Reshaping a nanobody against a bacterial peroxiredoxin

The starting nanobody sits against a bacterial thioredoxin-dependent peroxiredoxin, an enzyme that reduces peroxides. Residues are numbered sequentially along each chain, without an antibody numbering scheme. Nothing here has been measured: structures and binding outcomes alike are a model's predictions.

Target: MEGKKAPTFTTIDQHGNQVSLADLQGKQVLLYFYPKDMTSGCTVEANGFEDLYDKFKKMNTEILAVSRDSQTSHQKFCEKEGLTFPILVDEDGSITETYGVWKEKSMYGKKYMGISRESFLIDESGVIIKHWDTVKPANHPQEVLDYLKELK

Starting nanobody: QVQLVESGGGLVQAGDSLRLSCAASGLTFDEVALGWFRQAPGREREFVASIADYGYIMYGTDSVKGRFAISRDNAKNTMYLQMNSLKPEDTAVYYCAAEEELRPGVYVVYWGQGTQVTVSS

A model of the two together, with the target as the first chain:
């Protein structure tokens, strides 16, 4: 997907505020996908982005997170962890499917579907300039920040 | 060194409940799929239940579904199996397991030593 225009979407965040990717032109966007609210890896990743959020904002970069959990679940996750960036609702799965992150997984040889932990950096004109298709939760927020610094 | 240690087995009567625990060390607990298997005398080891790193759950048979509940507590590096309405046919050695993906498409499964569950009629 690198070099392609990011598929647009409109949804709500954890507070019910409307968020549209098209309205964020003029800013860079770090769009990241995670499997499920309240889990250890997802919590570590979200806290890492929150810890660095002021630095991302200084680099004209918004953070958007996506899972298939409900608005109520996102709200509880944000309240518990003190998260301030938008966490987007994708209960119908349209965003996760359009971005190709709703993938087959395996557990003891048995197949099931889940969200792959992946991230997309979208430039000010809406073009995907970097795709991380294999994310380690603890390292990733700093990895993204370092990448943004190299672009300067 | 990966270690999985089961506890909570024992002798109970039909209709009773038991809760099994599996304490894990030597792995990144929140990144592995966890599972319970059982082996009755003279039978092959059978799949009982599993729980993905993010919490998706599968059960082995309809007779287990609705009576057993798998869960994980990542803060304590511990997995549980709540077994309700136990039947003599549930008598087996119960093993906990952890599945780690070493690299794309390459998996290793670690096993506990097992805990005996005996259900008398």
């Amino acid at each position: 997907m690198e070099g392609k225009k990011a598929p647009t979407f409109t949804t709500i965040d954890q507070h019910g505020n409307q968020v549209s990717l098209a309205d964020l032109q003029g800013k860079q966007v770090l769009l990241y996908f995670y499997p499920k609210d309240m889990t250890s890896g997802c919590t570590v990743e979200a806290n890492g982005f929150e810890d660095l959020y002021d630095k991302f904002k200084k680099m004209n970069t918004e953070i958007l997170a996506v899972s298939r959990d409900s608005q109520t679940s996102h709200q509880k996750f944000c309240e518990k962890e003190g998260l301030t960036f938008p966490i987007l609702v994708d209960e119908d799965g349209s965003i996760t499917e359009t971005y190709g992150v709703w993938k087959e997984k395996s557990m003891y040889g048995k197949k099931y579907m889940g969200i792959s932990r992946e991230s997309f950096l979208i430039d000010e004109s809406g073009v995907i300039i970097k795709h991380w298709d294999t994310v380690k939760p603890a390292n990733h927020p700093q990895e993204v920040l370092d990448y943004l610094k190299e672009l300067k | 060194q990966v270690q999985l240690v089961e506890s909570g087995g024992g002798l109970v009567q039909a209709g009773d409940s038991l809760r099994l625990s599996c304490a894990a060390s030597g792995l990144t607990f929140d990144e592995v799929a966890l599972g319970w298997f059982r082996q009755a005398p003279g039978r092959e080891r059978e799949f009982v239940a599993s729980i993905a790193d993010y919490g998706y759950i599968m059960y082995g048979t309809d007779s287990v579904k609705g009576r057993f509940a798998i869960s994980r507590d990542n803060a304590k590096n511990t997995m549980y199996l709540q077994m309700n309405s136990l039947k003599p046919e549930d008598t087996a050695v119960y093993y906990c397991a952890a599945e780690e993906e070493l690299r794309p498409g390459v998996y290793v499964v670690y096993w506990g030593q097992g805990t005996q569950v005996t259900v008398s009629s």

All three binding loops (CDRs) and some framework residues gather around the target's Met107 and Tyr108, which lie at a strand's end and in the following loop. The binder's Ala33, Gly35, Ala97 and Glu99 hydrogen-bond to that tyrosine through their backbones. Off to the side, its Tyr54 lies against target Pro35, Lys36 and Tyr112, and its Asp30 bonds to target Ser40.

Each round makes substitutions in the best nanobody so far, called the reference, which changes only when a variant beats it.

1. Q: What does Ala98 to Ile do in CDR3? A: The ranking is essentially unchanged. Either side chain only grazes the target's Tyr108, so the extra hydrophobic bulk seems to find little use.

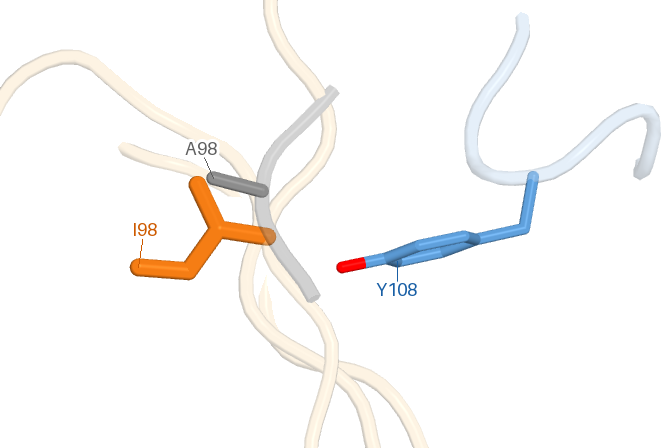
Ala98 to Ile near Tyr108, with the old side chain gray, the new one orange and target residues blue. These views use one predicted model apiece and draw its polar contacts as dashes; only those that persist from model to model count as bonds in the text.

2. Q: What about Ser50 to Ala and Ala52 to Ser in CDR2, with Tyr107 to Lys in CDR3? A: The modelled interface improves, and this becomes the reference. Where tyrosine only brushed target Ser106, lysine hydrogen-bonds to its side chain and backbone. Ala50 still rests on target Met107 and Tyr108, while Ser52 keeps Met107 but leaves Tyr112. The new bonds may outweigh Tyr54's lost bond to the target's Met113 backbone, though no substitution is tested alone.

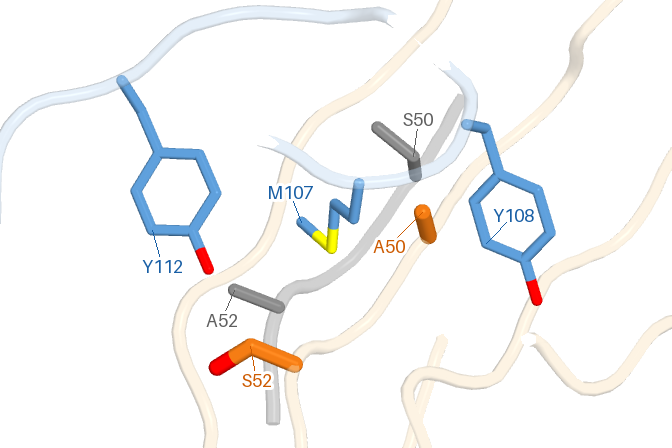
Ser50 to Ala and Ala52 to Ser beside target Met107, Tyr108 and Tyr112.

3. Q: How do Asp30 to Leu, Tyr54 to Phe and Lys107 to Asp fare? A: The variant ranks lower. Leu30 adds contact with target Gly41 and Phe54 with Thr39, but Asp107 has no lasting partner. Being shorter than lysine, it may simply fall short of target Ser106.

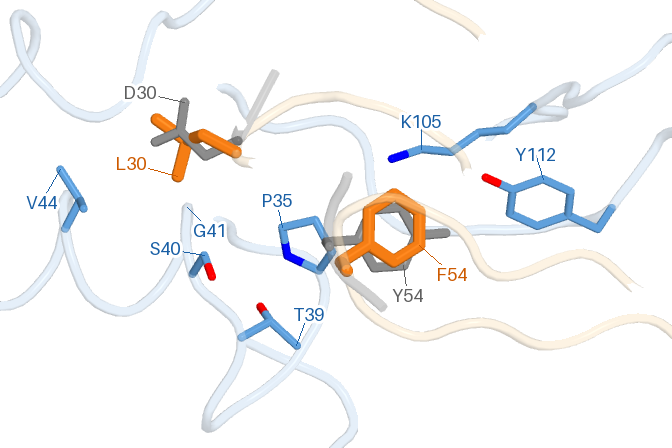
Tyr54 to Phe and Asp30 to Leu with target Pro35, Thr39, Ser40, Gly41 and Tyr112.

4. Q: Suppose we combine Gly35 to Val, Tyr54 to Asn and Ala97 to Pro? A: The design falls far behind in the prediction, with no reliable binding arrangement. Gly35 and Ala97 both made backbone bonds to target Tyr108. Valine could crowd that spot, and proline lacks an amide hydrogen and restricts the backbone.

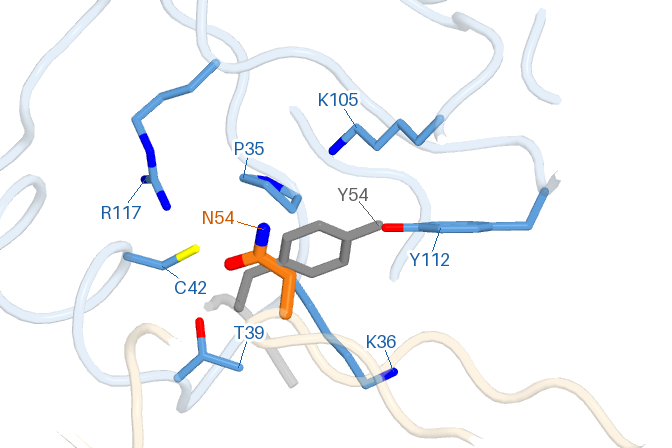
Tyr54 to Asn among target Pro35, Lys36, Thr39 and Arg117.

5. Q: What follows from Leu34 to Trp, Gly55 to Tyr and Tyr56 to His? A: The result is superior by the score and becomes the reference. Tyr55 lays its ring against target Lys36 and Thr39, where glycine offered no steady contact, a plausible source of the shared gain. His56 keeps target Tyr112 but gives up Met107, and Trp34, like leucine, hardly meets Tyr108.

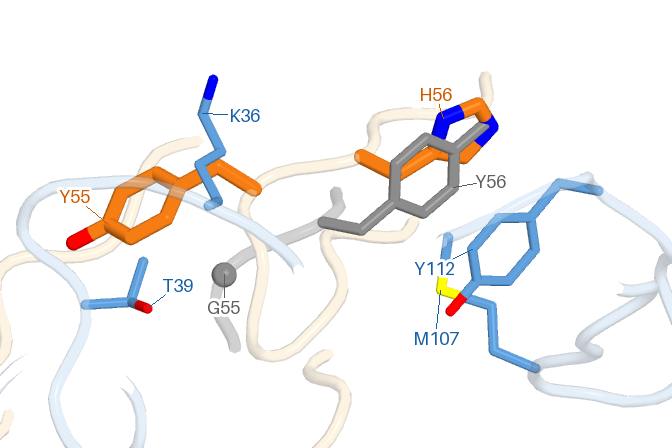
Tyr56 to His and Gly55 to Tyr near target Lys36, Thr39, Met107 and Tyr112.

6. Q: And Gly35 to Phe, Glu99 to Asp and Lys107 to Pro? A: The nanobody is far less likely to bind, by the model, which cannot place it confidently. All three original residues hydrogen-bonded to target Ser106 or Tyr108. A bulky ring, a shortened acid and a rigid proline could each disturb that network.

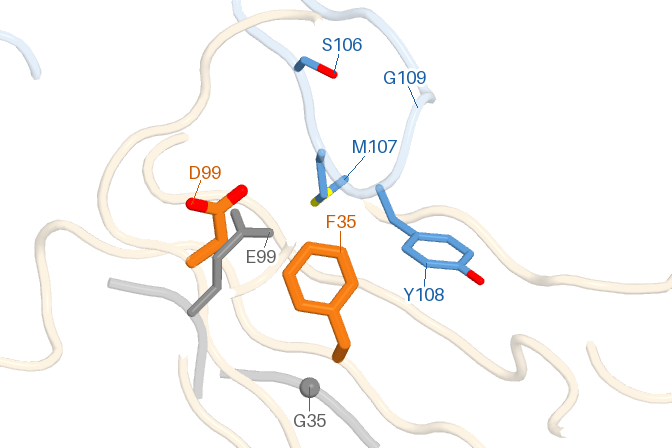
Glu99 to Asp and Gly35 to Phe by target Ser106, Met107 and Tyr108.

7. Q: Does Met58 to Leu in CDR2 matter? A: The prediction is about level, so methionine stays. Leucine preserves packing on target Met107 and Lys110 and adds Tyr112, while the binder's Tyr54 loses target Thr39. A similarly sized hydrophobic residue appears interchangeable here.

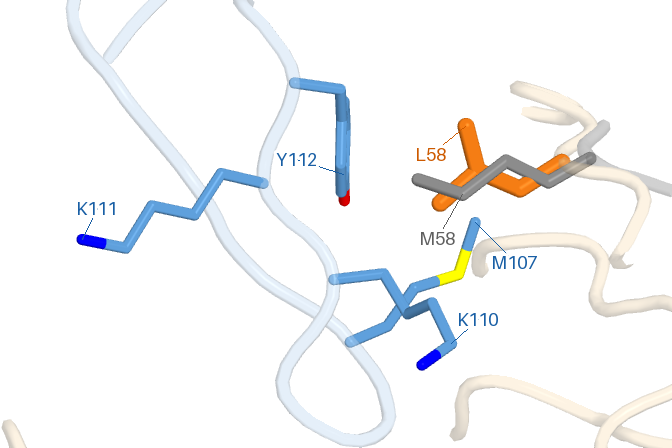
Met58 to Leu against target Met107, Lys110 and Tyr112.

8. Q: Where do Ile51 to Tyr, Tyr54 to Leu and Ala97 to Asp lead? A: The design ranks much lower, and its placement is uncertain. Leucine cannot reproduce the hydrogen bond Tyr54 now makes to target Arg117, and aspartate puts charge where alanine packed against target Tyr108. Ile51 had little target contact, but enlarging it might distort CDR2.

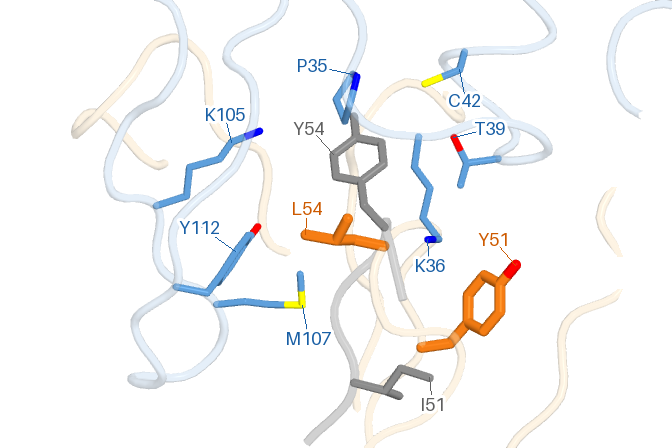
Tyr54 to Leu and Ile51 to Tyr with target Pro35, Lys36, Thr39 and Met107.

9. Q: What happens with His56 to Arg, Ala98 to Trp and Glu99 to Trp? A: The modelled interface deteriorates sharply, leaving no trustworthy pose. His56 had rested on target Tyr112, and Glu99 had fitted against Met107 and Tyr108. Adjacent tryptophans may be too bulky for this stretch of CDR3.

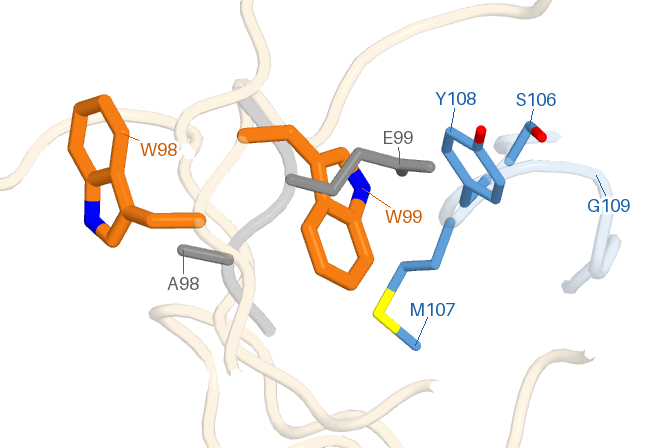
Glu99 to Trp and Ala98 to Trp beside target Met107 and Tyr108.

10. Q: How about Asp30 to Glu, Met58 to Phe and Glu99 to Met? A: This comes out far behind in the prediction, without a dependable pose. Methionine lacks the carboxylate with which Glu99 bonded to the target's Tyr108 backbone. A longer acid at target Ser40 or a stiff ring against Met107 could also contribute.

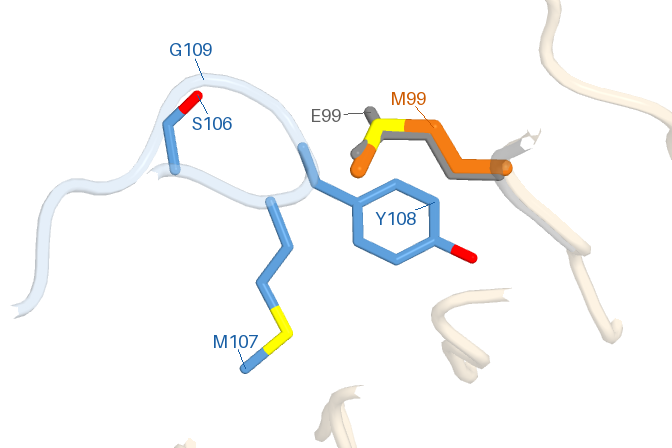
Glu99 to Met, overlaid on the reference pose, near target Met107 and Tyr108.

11. Q: What comes of Asp53 to Thr, Met58 to Trp and Lys107 to Asn? A: The variant is greatly inferior by the score, and the model settles on no clear complex. Tryptophan may overfill Met58's place against target Met107 and Lys110, while asparagine may not reach Ser106. Asp53 had only skimmed the target.

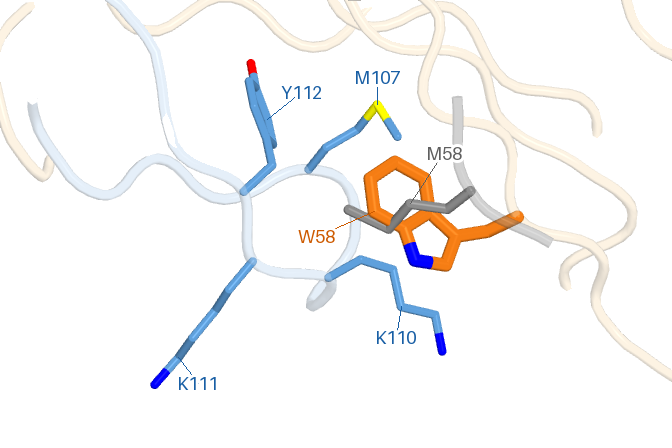
Met58 to Trp next to target Met107, Lys110 and Tyr112.

12. Q: How does the nanobody take Ala33 to Tyr, Ser52 to Thr and Tyr55 to Arg? A: It ranks far lower. Positions 33 and 52 keep their contacts, but Arg55 only grazes target Met38 and Thr39, giving up tyrosine's packing, and Asp30 loses its bond to target Ser40. A new salt bridge from Asp53 to target Arg117 apparently cannot compensate.

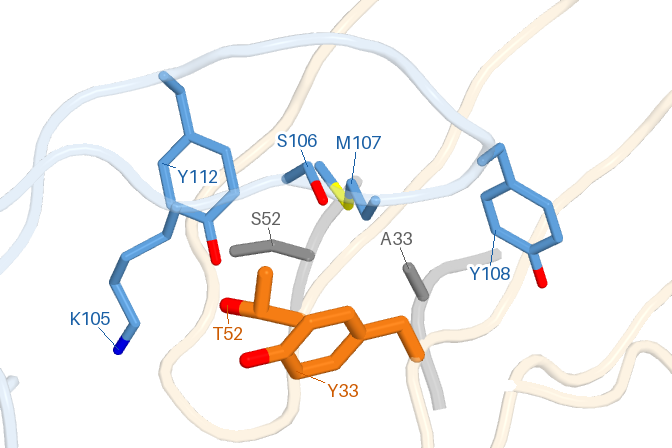
Ala33 to Tyr and Ser52 to Thr near target Met107 and Tyr108.

13. Q: What does Tyr54 to Arg do alone? A: Binding becomes far less likely, by the model, and no convincing pose emerges. Tyrosine packed on target Pro35, Lys36 and Thr39 and bonded to Arg117. Arginine's broad, charged tip may fit that space poorly.

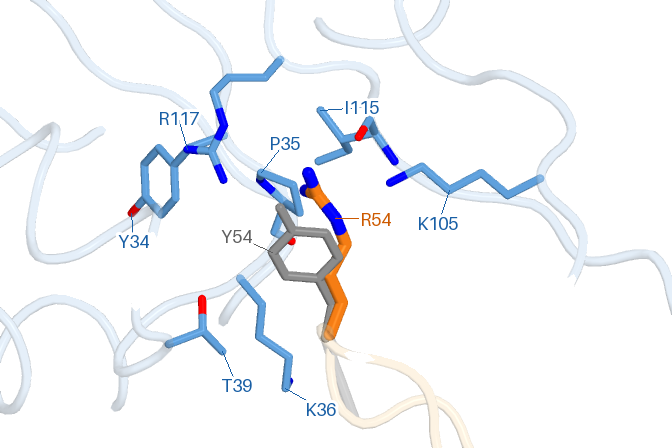
Tyr54 to Arg, overlaid on the reference pose, among target Pro35, Lys36, Thr39 and Arg117.

14. Q: What of Ala50 to Ser, His56 to Tyr and Lys107 to Phe? A: The modelled interface deteriorates. Positions 50 and 56 return to their starting residues with no change of partners. Phenylalanine's ring cannot make lysine's hydrogen bonds to target Ser106, which is the likeliest cost.

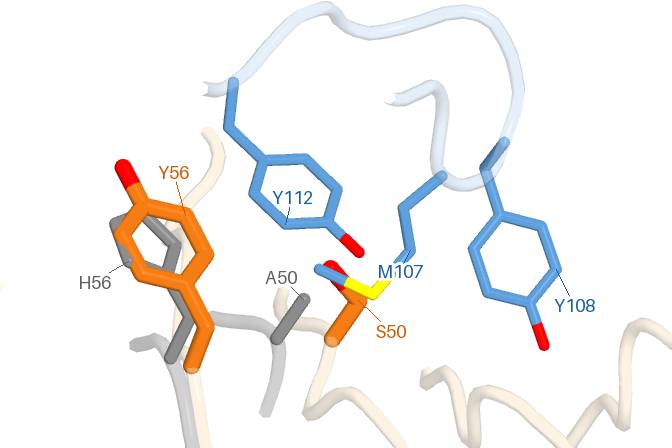
Ala50 to Ser and His56 to Tyr by target Met107, Tyr108 and Tyr112.

15. Q: And Tyr54 to Lys alone? A: It roughly ties the reference, which stays. Lysine keeps the packing on target Pro35, Lys36 and Thr39 and adds Cys42, despite bringing a like charge near Arg117. So charge alone cannot explain round 13; lysine's slimmer shape may be easier to accommodate.

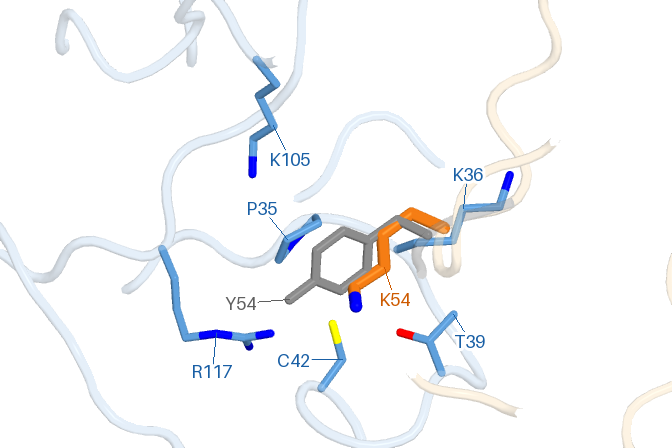
Tyr54 to Lys with target Pro35, Lys36, Thr39, Cys42 and Arg117.

16. Q: What is the effect of Asp53 to Asn in CDR2? A: It comes out ahead in the prediction and becomes the reference. The substitution removes a negative charge, yet both residues merely skim target Thr39, and Asp30 loses its packing on target Ser40. The contacts do not explain the gain.

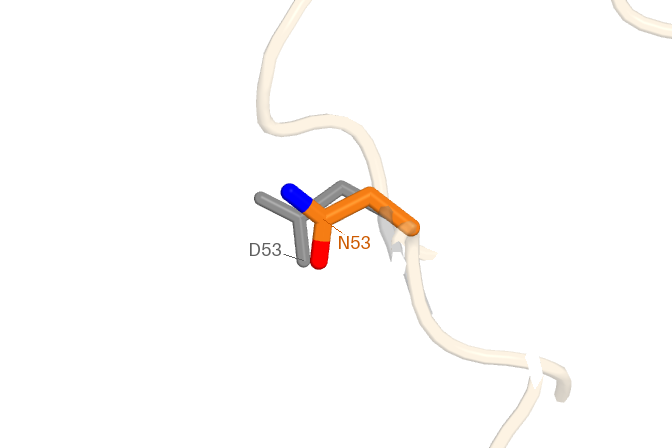
Asp53 to Asn, with no target residue near enough to draw.

17. Q: How do Ala33 to Thr, Tyr54 to His and Glu99 to Thr perform? A: The variant ranks lower. His54 loses target Cys42 and Arg117. Both threonines engage target Tyr108, but Thr99 misses Met107 and the Tyr108 backbone. The binder's Gly35 and Val109 also release that tyrosine, suggesting a looser grip that new contacts from its Glu31 and His56 do not offset.

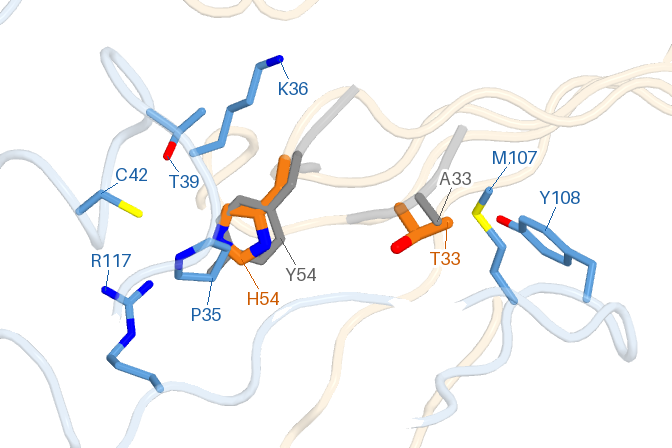
Tyr54 to His and Ala33 to Thr near target Pro35, Cys42, Tyr108 and Arg117.

The best design is the round 16 nanobody, carrying Leu34 to Trp, Ser50 to Ala, Ala52 to Ser, Asp53 to Asn, Gly55 to Tyr, Tyr56 to His and Tyr107 to Lys. It ranks far higher than the start, with a confidently predicted interface.

Final nanobody: QVQLVESGGGLVQAGDSLRLSCAASGLTFDEVAWGWFRQAPGREREFVAAISNYYHIMYGTDSVKGRFAISRDNAKNTMYLQMNSLKPEDTAVYYCAAEEELRPGVKVVYWGQGTQVTVSS

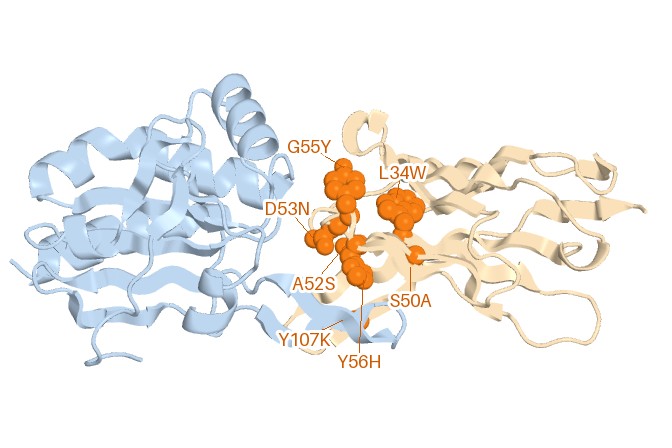
The final complex, with the target pale blue, the binder pale orange and changed side chains as orange spheres.

The predictions favor a close fit around the target's Met107 and Tyr108. On the binder, that means small residues at 33, 35, 50 and 97, glutamate at 99 to bond with the target backbone, and methionine or leucine at 58. Framework Phe37 and Phe47 pack against target Tyr108 and Lys110.

Around that core, they favor lysine at binder position 107 for target Ser106, tyrosines at 54 and 55 for the target's Pro35 to Thr39 loop, and neutral asparagine at 53. Lysine is tolerated at 54, whereas arginine is the clearest thing to avoid. Bulk at 35, aromatic rings at 58, proline or charge at 97 and replacements for Glu99 also look unfavorable, though these appear only in combinations, so their individual costs remain uncertain.